The target was the bacterial sugar 3,4-ketoisomerase QdtA cupin domain-containing protein.

Target sequence: MLELESVKDVYRLVNTPTASFKNQDTWTDPLVITDVIWESVLKTTKPDLIGYCHQSQTDHISMYAGDLMFVLVKNNEAYYVNLSSGDKKLLIIYPDVWHSVVNLYNDEAVFINMAKRHSTPAKNDFIQSTSPVSLNMEIINL

Starting nanobody, numbered sequentially rather than by an antibody scheme: QVQLVESGGGLVQPGRSLRLSCAASGYDFDISFMAWYRQAPGKQRELVASIFSSGRANYADSVKGRFTISRDNGKNTVYLQMNSLKPEDTAVYYCNVNLSNYWGQGTQVTVSS

Folding the sequences together gives this model.
């Protein structure tokens, strides 16, 4: 598995695994998926993004259809990660990273989250929140 | 280190065309979201066009049908084809990667009779 981009304790972007790694990949442990979540994302129409911040979960996101900008926030910094169907990429989002997503188009986009839950869910793992920092809203106002 | 070098600007008459280029390095271009912005004197920088890694584009209403954004991943280059240019398109044009706050020098486009 080839690592394309990473930010320590925030996210990794890797080539979609073909299950060809032999304990020598960028994964240090076997992926143990606890949930598989199909997410449909309609066009983003409001600049105040709503997202989640999971304390006890690592997300593993693969695109099924469309184009999405994932918006990640940790340590007062925002990161913008493009995922598009057909690019065969896996976005790994670490715990304690606020994240949301932007769809610029009228057709729905679909991603699959292969979530690894590390413990009993924390109280706020499933509570929506706004970004803890200002975001680059210019893309949304198109 | 990220480097973005815009080129292709110039002085042209209304109704003519220009093609802007942005050569990019220091990041993985194939996975990047690319955009063109412009800034006219005394105005705020505004988004002109954007393109996902898939090649899917989005455009500001003021340029739809006249401008085309494209990318060549083999050359790490994003383009802006500007047709039917108008005086109101006069600005410095900047490319941008992944909605970052890094900006190059830009390239001047002047549309004047």

All structures and effects on binding described here were computed by a prediction model, not measured in a laboratory.

The first design combined D30S in CDR1 with L99M in CDR3. D30 had no stable target contact, while L99 lay against target Y80 and I139 and made a backbone hydrogen bond to N136. Predicted binding improved, and this became the current lead. S30 stayed free, while M99 traded the hydrogen bond for packing on N136, kept Y80 and I139, and reached target M69. Flexible methionine may have fitted this hydrophobic patch better, though neither mutation was isolated. Binder Y27 also gained a hydrogen bond to target E5.

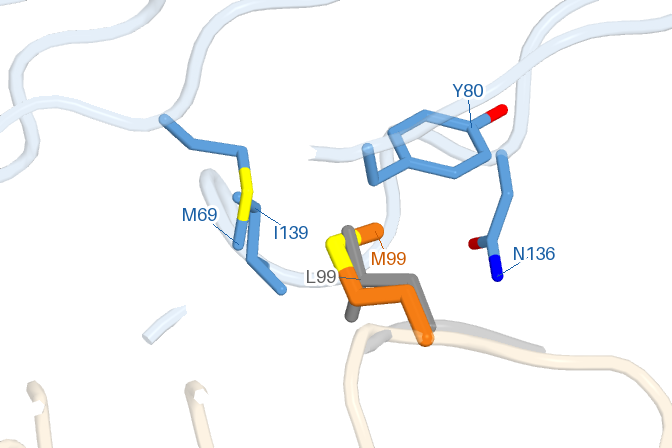
L99M near target M69, Y80, N136 and I139, with the old side chain gray, the new one orange and target residues blue. Throughout, dashed lines are the polar contacts of just the one model drawn; the text counts only contacts that most of the models share.

R56Y was paired with the reversion M99L. In CDR2, R56 formed salt bridges with target D67 and D107 and rested on Y105; M99 filled the hydrophobic patch. Computed binding went down sharply. The model could not place the nanobody reliably. Leucine had supported a bound structure before, making the lost positive charge the likelier cause.

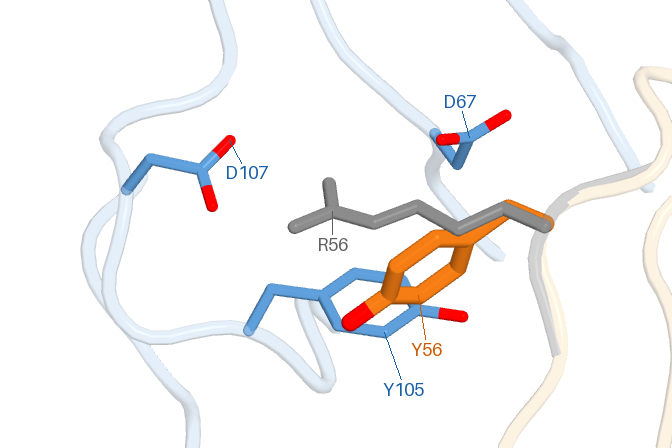
R56Y superimposed on the earlier pose, with target D67, Y105 and D107.

Y27H and F52A came next. Y27 bonded to target E5, and F52 in CDR2 touched target D67, L68, N82, L104 and Y105. This was a much poorer predicted binder than the current lead. H27 made no lasting contact, and A52 kept only Y105. Removing the ring probably left a gap, although either mutation could have contributed.

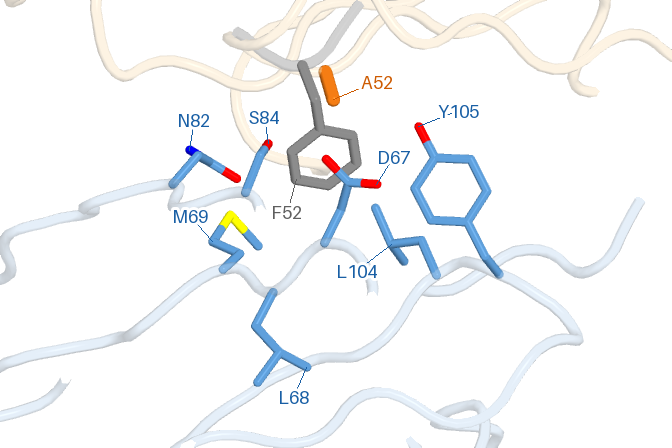
F52A among target D67, L68, N82, L104 and Y105.

F52I changed that same widely contacting ring alone. Predicted binding was reduced. I52 retained target D67, N82 and Y105 but missed L68 and L104, suggesting that hydrophobicity could not replace the ring's reach.

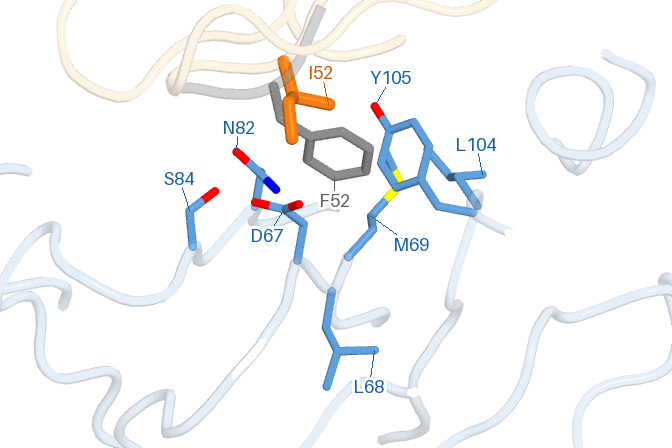
F52I among target D67, L68, N82, L104 and Y105.

R56E and A57L replaced the salt-bridging arginine and a neighbor that only grazed target Y105. The pair was predicted to be very damaging. No dependable complex emerged. A glutamate facing target D67 and D107 would be expected to repel them, though the bulkier L57 could also have interfered.

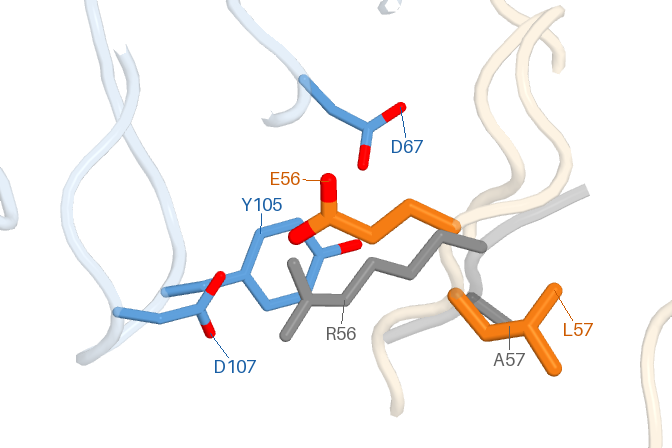
R56E and A57L overlaid on the earlier pose, with target D67, Y105 and D107.

Another design joined I31K with S53P. I31 in CDR1 leaned on target L4 and K89, while S53 in CDR2 hydrogen-bonded to target N82. It was predicted to bind far worse. Without a reliable placement, repulsion between K31 and target K89 could not be distinguished from an effect of the proline.

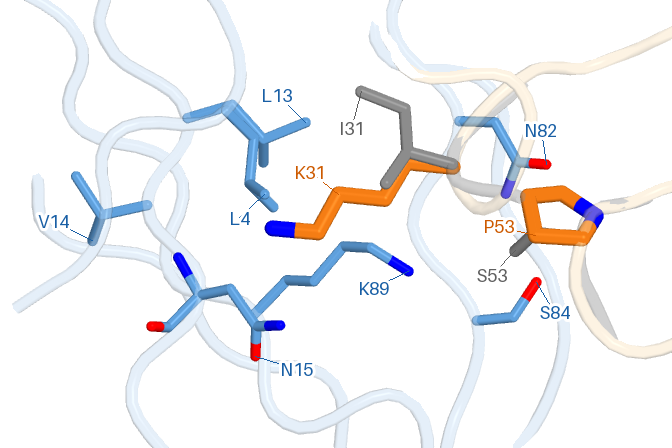
I31K and S53P laid onto the earlier pose, with target L4, L13, N82 and K89.

I31D and M99Y altered the residues facing target L4 and K89 and the patch around target Y80, respectively. Computed binding fell steeply. The nanobody shifted, with D31 contacting target K89 but lying near negatively charged D87, and Y99 touching target N82 instead of N136. Charge repulsion and the larger ring were both plausible causes.

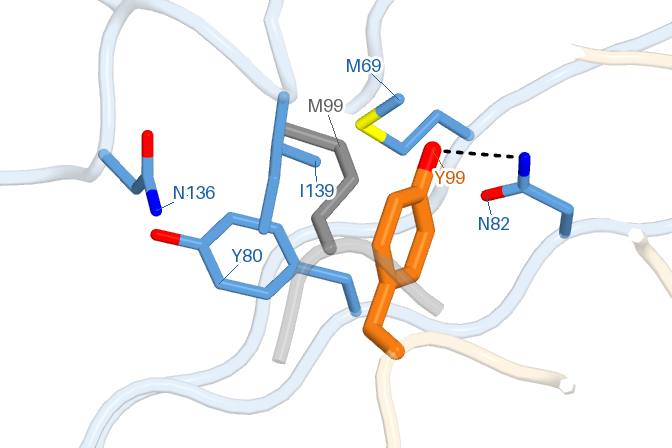
M99Y beside target M69, Y80, N82, N136 and I139.

N58F was tried with M99I. N58 in CDR2 hydrogen-bonded to target Y105 and touched L142, while M99 spanned target M69, Y80, N136 and I139. Predicted binding was greatly reduced. F58 lay against target L104 and Y105 but lost the hydrogen bond and L142, and I99 no longer reached M69. The losses at either position might have been responsible.

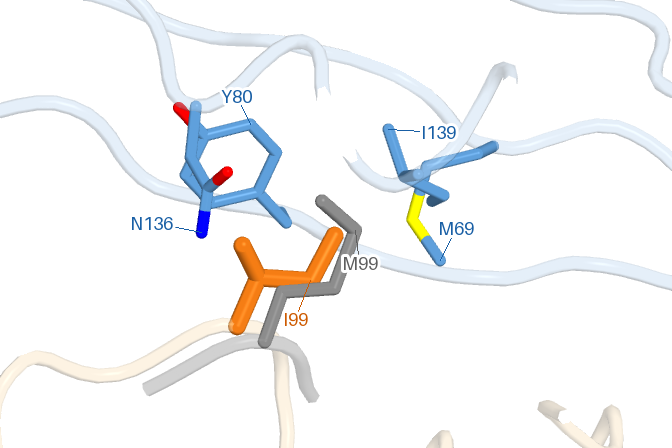
M99I beside target M69, Y80, N136 and I139.

Y59F removed a hydroxyl from a CDR2 residue that just brushed target L142. Predicted binding was essentially unchanged, and the current lead was kept. F59 remained equally peripheral, so the hydroxyl appeared to contribute little.

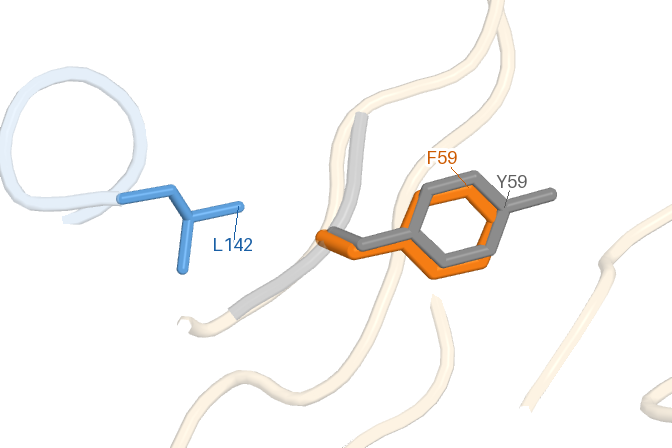
Y59F near target L142.

F52V substituted a small branched side chain for the ring lying against target L68, L104 and their neighbors. The result was a far poorer predicted binder. Like isoleucine, valine held only target D67, N82 and Y105, and its greater penalty was consistent with filling even less space.

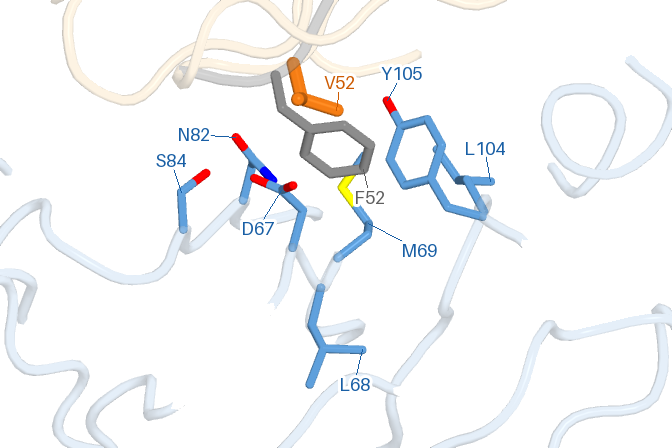
F52V among target D67, L68, N82, L104 and Y105.

I31G removed the side chain touching target L4 and K89. It was predicted to be tolerated, but was not carried forward. G31 made a backbone hydrogen bond to K89, and binder D28 took up contact with L4, possibly compensating.

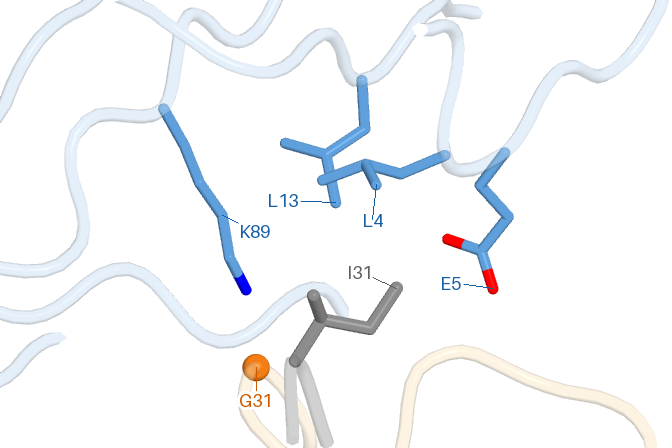
I31G near target L4, E5, L13 and K89.

N58F returned alongside M99L, changing the hydrogen-bond partner of target Y105 and the methionine that reached target M69. Computed binding dropped heavily. No trustworthy bound arrangement was found. Both designs containing F58 had now fared badly, casting suspicion on it, but both had also lost M99.

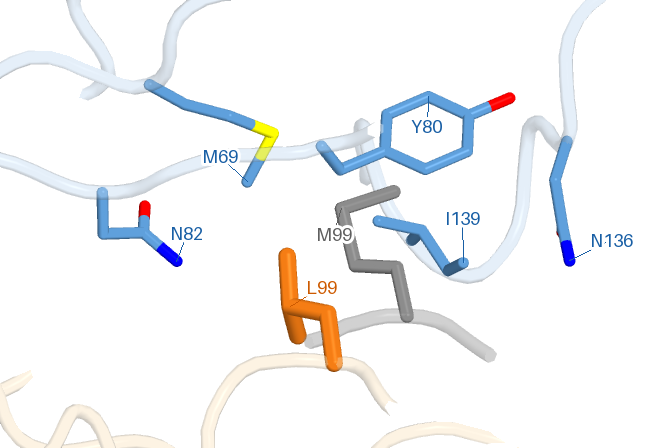
M99L beside target M69, Y80, N82, N136 and I139.

S32D placed an acid at a CDR1 position that had hardly touched target N82. This design was predicted to bind much worse. D32 gained a salt bridge to target K89 but sat near D87, and binder F33 lost contact with target I139. Repulsion and disturbed packing may have outweighed the new ion pair.

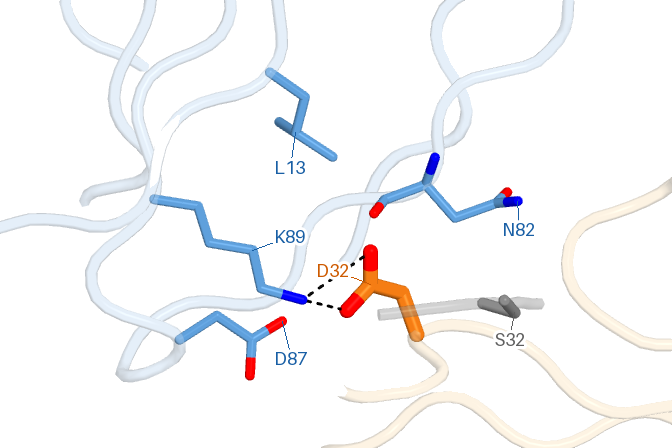
S32D near target L13, N82, D87 and K89.

S53P was then made alone, replacing the serine hydrogen-bonded to target N82. Computed binding went up, and the mutation joined D30S and L99M in the current lead. P53 rested against N82, binder I31 gained a backbone hydrogen bond to that residue, and binder F33 reached target L104. Proline may have held CDR2 in a favorable shape. The result implicated I31K in the earlier pairing, and binder Y27's bond to target E5, lost here, appeared dispensable.

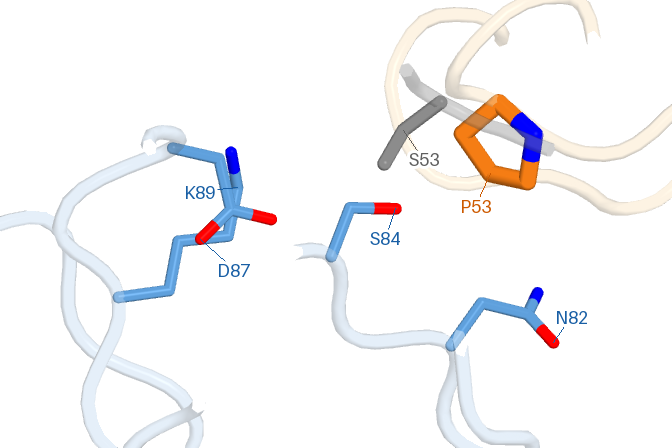
S53P near target N82, S84, D87 and K89.

R56Y was applied singly to this lead, where R56 still paired with target D67 and D107 and lay on Y105. Predicted binding was severely reduced. The model found no convincing complex, supporting the inference that an aromatic ring could not stand in for positive charge at this acidic site.

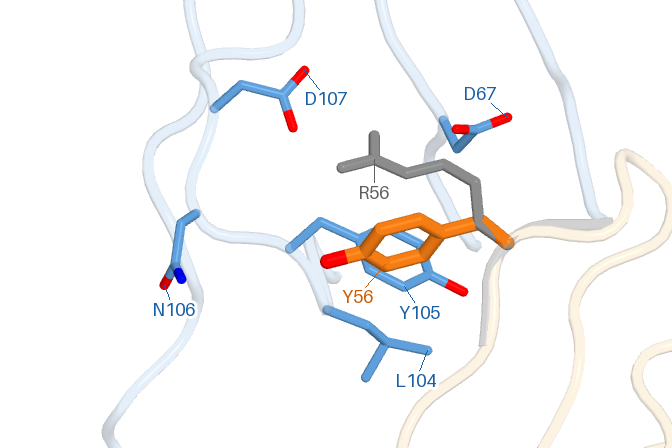
R56Y superimposed on the earlier pose, with target D67, L104, Y105 and D107.

S32V and Y59I changed residues in marginal contact with target N82 and L142, respectively. Computed binding stayed about level, and neither was retained. Both new side chains remained peripheral. Contacts gained elsewhere, including a salt bridge from binder R45 to target E138, were perhaps offset by lost packing.

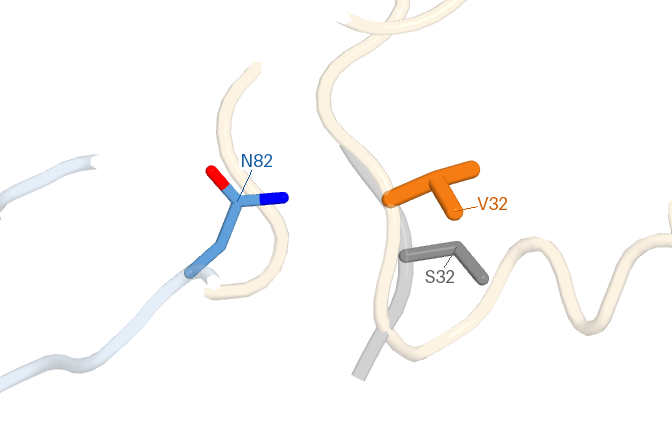
S32V beside target N82.

Y27R and S54R introduced two arginines. Y27 no longer had a stable partner, whereas S54 in CDR2 hydrogen-bonded to target D67. Together they were predicted to be highly damaging. The nanobody's placement became uncertain. Despite its complementary charge, R54 may have been too large for a spot so near binder R56, but its effect was not separated from that of R27.

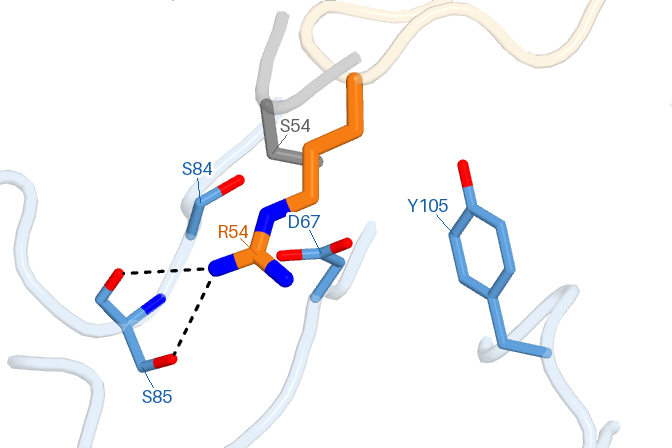
S54R near target D67, S84, S85 and Y105.

N101S changed a CDR3 residue with no persistent target contact. Predicted binding was about the same, so the current lead stood. S101 likewise did not engage the target, which probably explained the indifference.

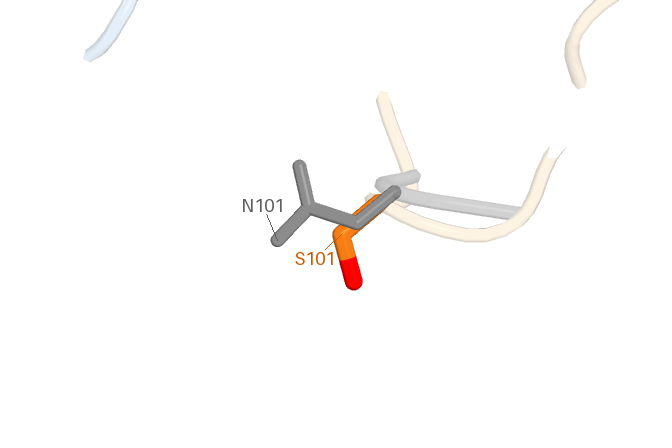
N101S, with no target residue close enough to be drawn.

The best design overall carried D30S, S53P and L99M, and was predicted to bind far better than the starting nanobody, with a confidently modelled interface.

Final sequence: QVQLVESGGGLVQPGRSLRLSCAASGYDFSISFMAWYRQAPGKQRELVASIFPSGRANYADSVKGRFTISRDNGKNTVYLQMNSLKPEDTAVYYCNVNMSNYWGQGTQVTVSS

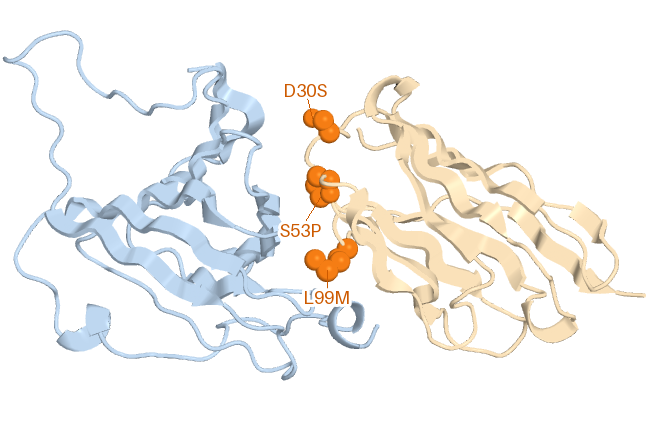
The final complex, with the target pale blue, the binder pale orange and the D30S, S53P and L99M side chains as orange spheres.

The predictions favored an interface centered on CDR2: a large aromatic ring at binder position 52 against target L68, M69 and Y105, proline at 53 against target N82, and arginine at 56 bridging target D67 and D107. Small hydrogen-bonding residues at 54 and 58, and methionine at 99 on target M69, Y80 and I139, also appeared preferred, although that evidence came from paired mutations. Binder F33 and L47 added hydrophobic contacts but were never varied.

The predictions disfavored shrinking F52, removing the charge of R56, and placing charged residues at binder positions 31 or 32, near target D87 and K89. Bulky replacements at 54 and 58 were also suspect. The uncharged substitutions tried at 31, 32, 59 and 101 were tolerated without improving predicted binding.